The target is large ribosomal subunit protein bL9: MKVILLQDIRNIGKKNEIKNVSDGYARNFLFPSALAKSATASGMKELEKDKARLEKEDEATKKHLVEISRLLNDRHIEFSLKTGERGEVFGSITKDAISKALRDTGWLGKERVEIKIAHPLKELGEHYVNIDLKRGIAAKLKVVLLPQQ

We start from this antibody Fv, numbered sequentially along each chain: VH: DVQLQESGPSLVKPSQTLSLTCSVTGDSIDDYVVSWIRKFPGNRLEYMGYVYSTDRAYYNPSLKSRISITRDTSKNQYYLDLNSVTTEDTATYYCANRNRMYWGQGTLVTVSA VL: DIVLTQSPATLSVTPGNSVSLSCRASQSIRFHLHWYQQKSHESPRLLIKYAKYLVSGIPSRFSGSGSGTDFTLSINSVETEDFGMYFCQQSLGNIYTFGGGTKLEIK

Here is the predicted structure of the unmutated complex.
């Protein structure tokens, strides 16, 4: 019988795929375990409706992330750090510090991002930090390290 | 180590477009923000602008209608185009790393009939 | 917008003596002021960043001071290799500006 998978099932398929399985496997395992449901005309119509909704939500999210990317590319954040006579910085700016500062701006709204730095920032001046917004969307944020007055 | 090298014509006629290339070697281009700066006869320096992330550029207002700064990250190259040049655009042109304040060796461009 | 005025335009000095070069901003730039040296046929070299922080590899006879609108580059006991042009530069905004320069020459 044809079934609609309700989650990823190893060696069977992915969530929301339609698969042809034995009647016994469906009735005695998949349906009782809530791993799949029968691919009736009503069930397939509901699947198509859910797919359309998810696609619309995904496209809205991508559009929002593109807008955030444009905003981030246009803005900067600053940090003040204790500094020695030769410009050596005492301490450093971690990805967590950058992430907190970004959240405090409100520019991200509810979106979560990944700060792409290999090492904490330790030099005075401008740093252009790659931000992964997910879904193939990225930004470059200017982060400025200044001497503490 | 990072090196910046300016290249392009040394002589351009008035009303033409001056086009220069900055080639960057020895570092990741994704973290590189390149500025263009020129030095006139008489030692006056002028910051022309820089390119910031994908195609986002910031220009000196005195040049805004004539200047374009672009980049090609696949080639590690940055480009300066200055339209409608006059003899007053005769200068030594430098590209520089904006973040680390490190300059290329410069190229003299003369605008003459 | 932000004009940097350097003085004097030329400074003649005998090696071994000390000098001070002035840079004045038309408005407060806090500490966003940097000093460069440019010798004949060379590119500018950064000496001092953020008014007073000496760049690695620059001799300790160079020092910077000031904040707001008034800035000074000092060279203690000038050496023959120090002759050339000196520029100040502000980095407060996206578009940097430079001072007109001071020529340091042998007396």

None of these antibodies has been made or tested, so every structure and binding effect here is a prediction.

Our first mutant is heavy-chain R98D, and it is predicted to weaken binding. The arginine, in CDR-H3, forms a salt bridge with target E126, although it also sits near the like-charged K142. Aspartate gives up the bridge and rests against target Y128. Despite new hydrogen bonds elsewhere, pairing with E126 seems to matter more than escaping K142, and we keep the arginine.

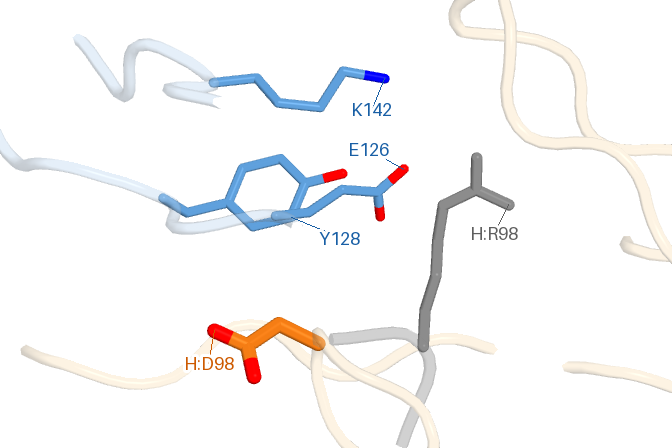
Heavy-chain R98D, with the old side chain in gray, the new one in orange, and target E126, Y128 and K142 in blue. The close-ups each come from a single predicted structure, whose polar contacts are dashed; a bond that most other predictions lack is treated as absent in the text.

Next we pair heavy-chain V33P with light-chain N94D, and predicted binding hardly moves. Proline lies against target Y128 as valine does, while aspartate turns a hydrogen bond to target K142 into a salt bridge. Both positions retain their partners, and neither swap is carried forward.

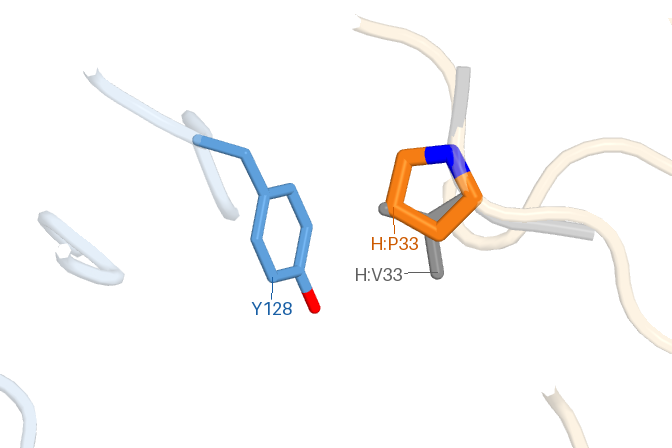
Heavy-chain V33P beside target Y128.

Now take heavy-chain Y58R, in CDR-H2: a large predicted gain. The tyrosine has no lasting contact with the target, whereas arginine, long and positively charged, forms a salt bridge with D74 and a hydrogen bond to the backbone of N73. Its neighbors adjust too. Heavy-chain R56 trades its own bridge to D74 for contact with N73, and heavy-chain Y50 now touches and hydrogen-bonds to target Y128. The gain plausibly comes from this whole network, and the mutant becomes the best design so far.

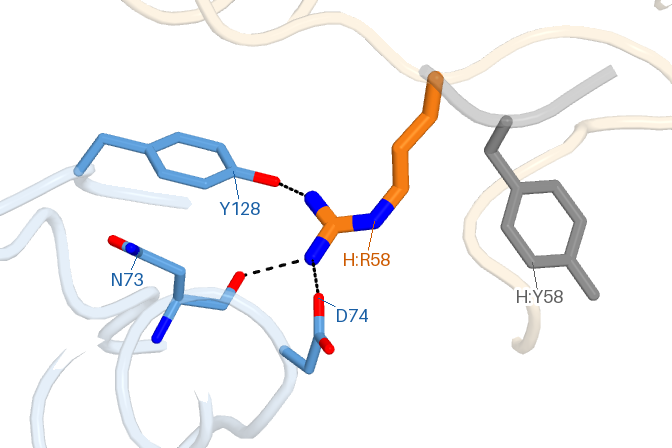
Heavy-chain Y58R with target N73, D74 and Y128.

On that background, light-chain F31G is computed to be about neutral. Removing this CDR-L1 ring sacrifices contact with target L146, P147 and Q149. New links may compensate, from heavy-chain D31 to target K140 and from light-chain Y96 to target E126. We stay with phenylalanine.

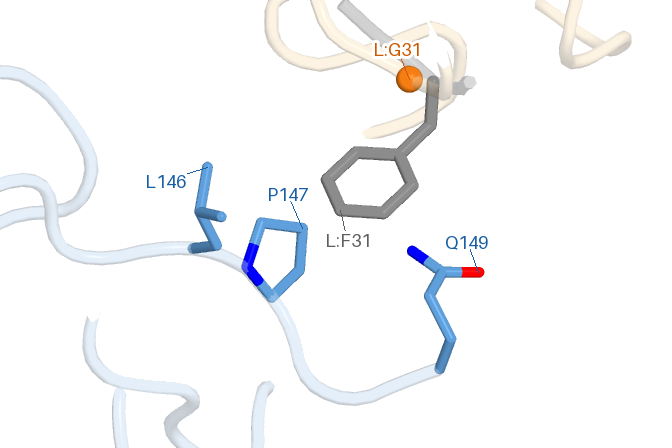
Light-chain F31G with target L146, P147 and Q149.

Combining heavy-chain Y52P with light-chain N94M gives a large predicted loss. The tyrosine hydrogen-bonds to the backbone of target N73 and leans on Y128 and K140, while the asparagine hydrogen-bonds to target K142. Neither replacement is suited to those bonds, but this mutant cannot be placed reliably on the target, so that explanation is only an inference.

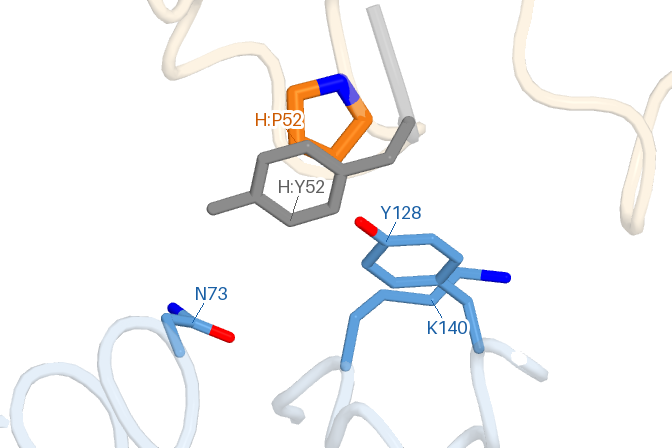
Heavy-chain Y52P with target N73, Y128 and K140.

What about heavy-chain Y52L with heavy-chain N99D? The pair is computed to be strongly unfavorable. Leucine touches target N73 and Y128 but cannot supply tyrosine's hydrogen bond. Aspartate loses asparagine's bond to the backbone of target E126 and puts a negative charge beside that acidic residue. Heavy-chain Y50 and R58 also lose hydrogen bonds, and we cannot divide the blame between the swaps.

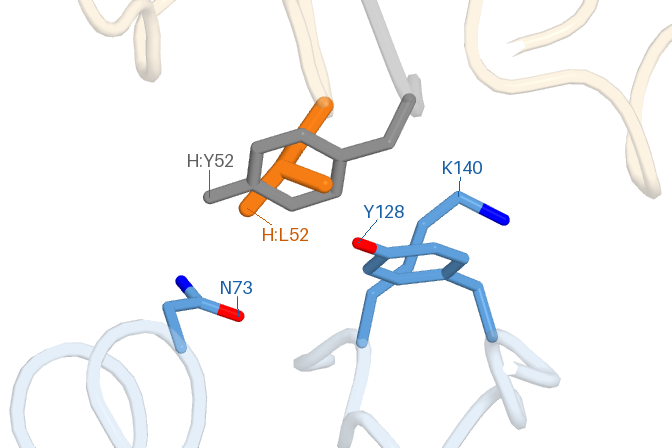
Heavy-chain Y52L with target N73, Y128 and K140.

Heavy-chain R98E together with light-chain H32W is predicted to weaken binding sharply. Glutamate puts an acid where arginine pairs with target E126, and tryptophan adds bulk where histidine meets target L146. No dependable binding geometry emerges. Charge repulsion would fit the earlier aspartate result, though the tryptophan may contribute.

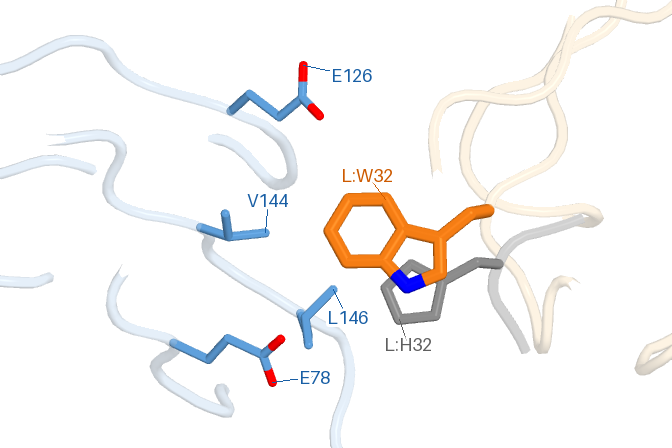
Light-chain H32W with target E78, E126, V144 and L146.

We turn to heavy-chain Y52W and R58K, which together bring a predicted loss. Tryptophan still lies against target Y128 and K140, and lysine still bridges to target D74, but both hydrogen bonds to the N73 backbone disappear. Some light-chain contacts around target E85 go as well. Preserving a ring and a charge is apparently not enough.

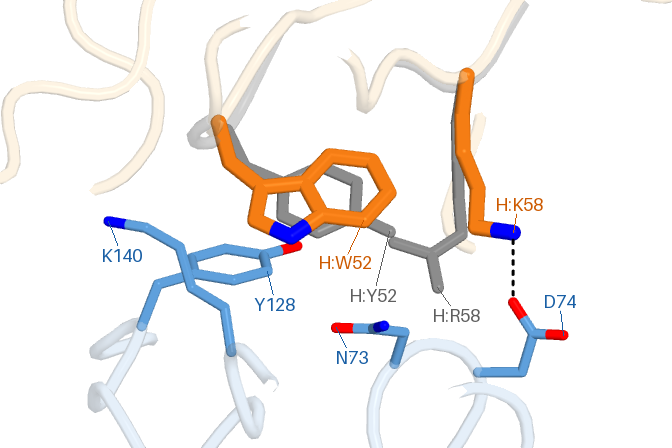
Heavy-chain Y52W and R58K with target N73, D74, Y128 and K140.

Light-chain H32Y and Y50D, taken together, are computed to be highly unfavorable. The histidine touches target L146, and the CDR-L2 tyrosine covers L124, G125, L146 and P147. A small, charged aspartate probably suits that largely nonpolar patch poorly, but the modelled complex is too uncertain to show new contacts, and neither swap is tried alone.

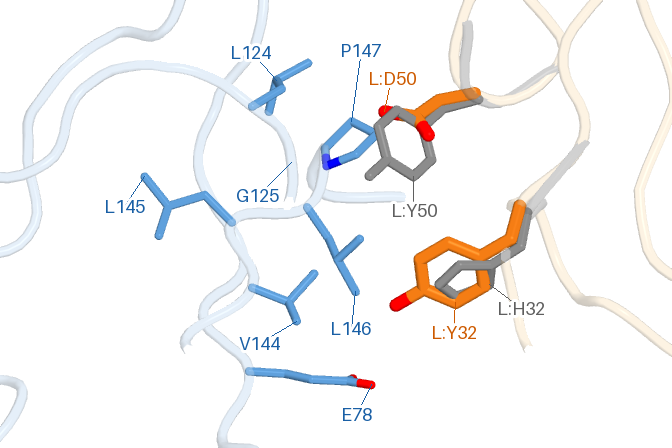
Light-chain Y50D and H32Y, laid onto the earlier design's pose, with target residues including L124, G125, L146 and P147.

With heavy-chain D30T, in CDR-H1, predicted binding is essentially unchanged. Aspartate only grazes target K140, and threonine finds no steady partner. Neighboring heavy-chain D31 picks up a salt bridge to K140, without evident benefit, and we leave this swap behind.

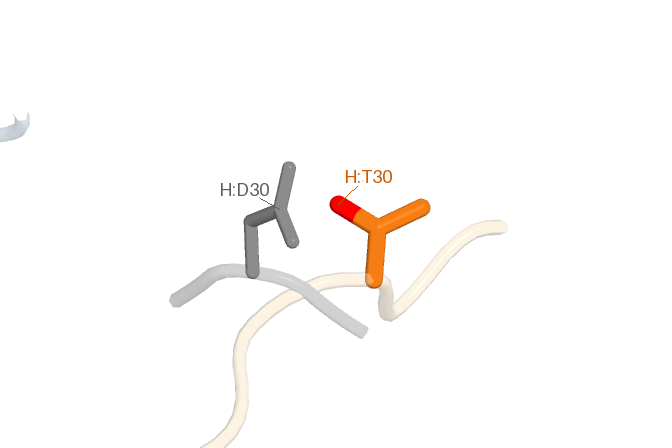
Heavy-chain D30T, with no target residue close enough to draw.

For light-chain F31D plus Y53Q, we get a large predicted loss. Both original rings touch target P147, and the tyrosine also lies along the target loop at T83, G84, E85 and G87. The mutant has no trustworthy placement. Since glycine is tolerated at light-chain position 31, we might suspect the missing tyrosine or the added charge, but we cannot separate them.

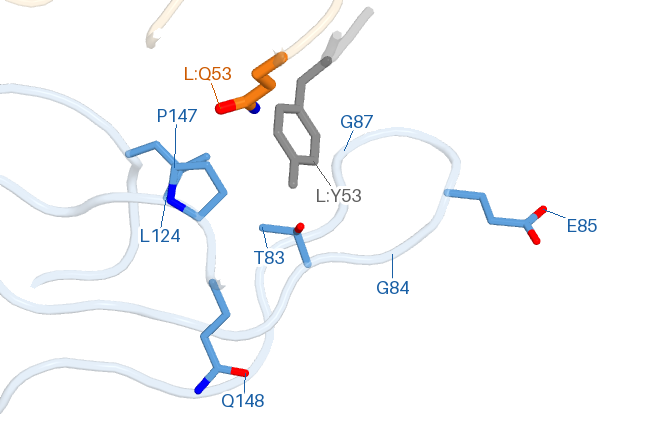
Light-chain Y53Q with target residues including T83, G84, E85, G87 and P147.

Heavy-chain N99T with light-chain H32R is predicted to strengthen binding. Threonine preserves asparagine's contacts with target G125 and E126, including the backbone hydrogen bond. Arginine keeps histidine's contact with target L146 and adds a salt bridge to E126, which also gains a hydrogen bond from light-chain Y96. Meanwhile, light-chain Y53 exchanges target T83 and G84 for R86. The richer bonding around E126 is a likely explanation, although the credit belongs to the pair. Both swaps join heavy-chain Y58R in the best design so far.

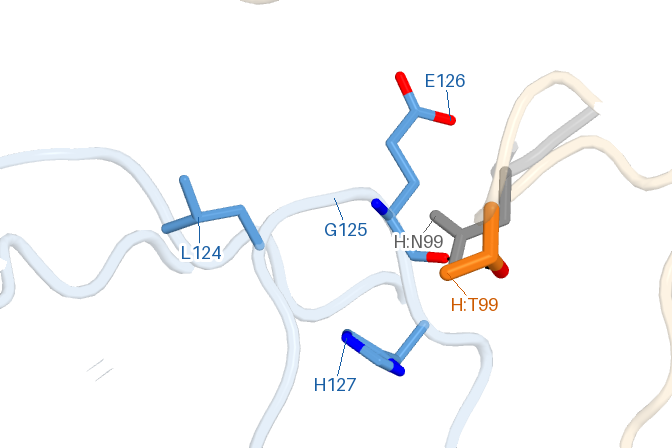
Heavy-chain N99T with target L124, G125, E126 and H127.

From there, light-chain N94D and Y96W make little computed difference. Aspartate again converts the hydrogen bond with target K142 into a salt bridge, while tryptophan loses tyrosine's bond to target E126, and light-chain R32 slips off target L146. These effects may cancel, and we adopt neither swap.

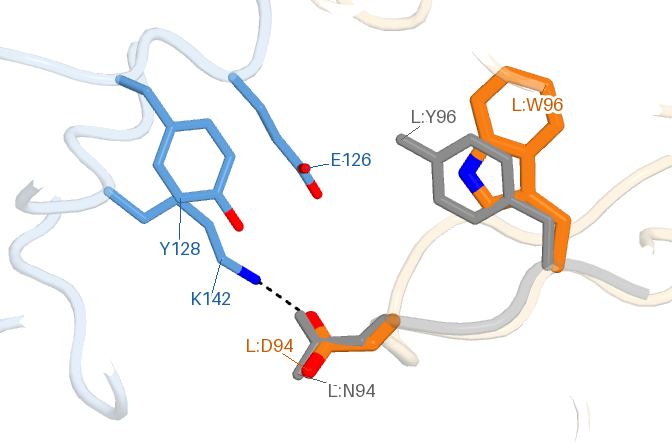
Light-chain N94D and Y96W with target E126, Y128 and K142.

Heavy-chain Y50N, on its own, is computed to be unfavorable. The tyrosine both presses against target Y128 and hydrogen-bonds to it, whereas the shorter asparagine scarcely reaches it. Heavy-chain R58 gains a hydrogen bond to Y128, which apparently does not make up the difference, so the tyrosine stays.

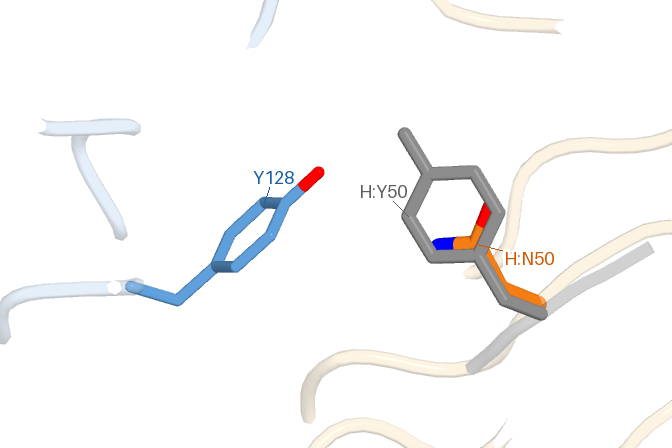
Heavy-chain Y50N beside target Y128.

Light-chain G93S, in CDR-L3, leaves predicted binding about where it is. Neither residue engages the target consistently. Heavy-chain Y52 loses its hydrogen bond to target N73, which the local contacts do not explain and which cautions us against making too much of that bond alone. We keep glycine.

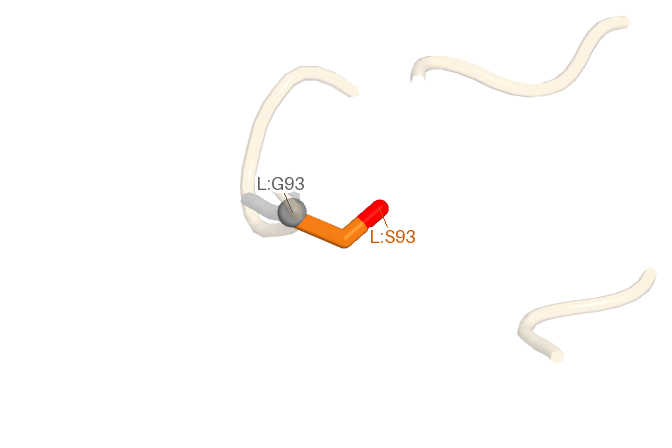
Light-chain G93S, with no target residue close enough to draw.

So our best design overall carries heavy-chain Y58R and N99T with light-chain H32R. Its interface is modelled with confidence, and it shows a large predicted gain over the start: VH: DVQLQESGPSLVKPSQTLSLTCSVTGDSIDDYVVSWIRKFPGNRLEYMGYVYSTDRARYNPSLKSRISITRDTSKNQYYLDLNSVTTEDTATYYCANRTRMYWGQGTLVTVSA VL: DIVLTQSPATLSVTPGNSVSLSCRASQSIRFRLHWYQQKSHESPRLLIKYAKYLVSGIPSRFSGSGSGTDFTLSINSVETEDFGMYFCQQSLGNIYTFGGGTKLEIK

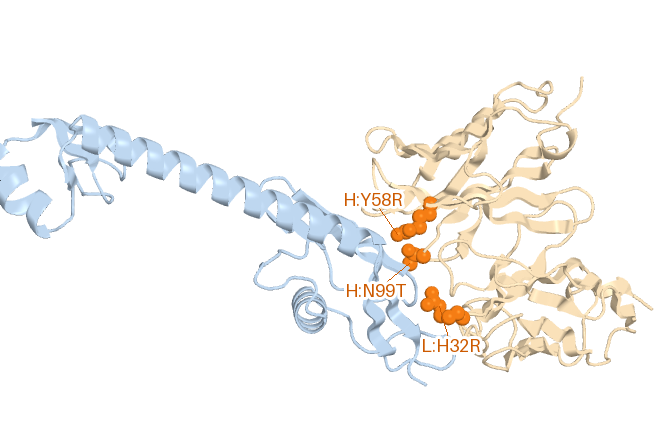
The whole final complex, with the target in pale blue, the antibody in pale orange, and heavy-chain Y58R and N99T and light-chain H32R as orange spheres.

What does this target want? The predictions favor arginines facing its acidic residues: heavy-chain R58 at D74, where it also reaches the N73 backbone, and heavy-chain R98 and light-chain R32 at E126, whose backbone is met by the small, neutral heavy-chain T99. They also favor tyrosines, which offer both a broad ring and a hydroxyl: heavy-chain Y50 and Y52 around target Y128, and light-chain Y50 and Y53 around target P147. Of these, only heavy-chain positions 50, 58 and 98 are probed singly, so the others rest on paired swaps.

Heavy-chain position 30 and light-chain position 93 look tolerant, and a salt bridge from light-chain position 94 to target K142 shows no clear benefit. Above all, the predictions argue against replacing those four tyrosines, or placing acidic side chains beside target E126 or the nonpolar patch at L146 and P147.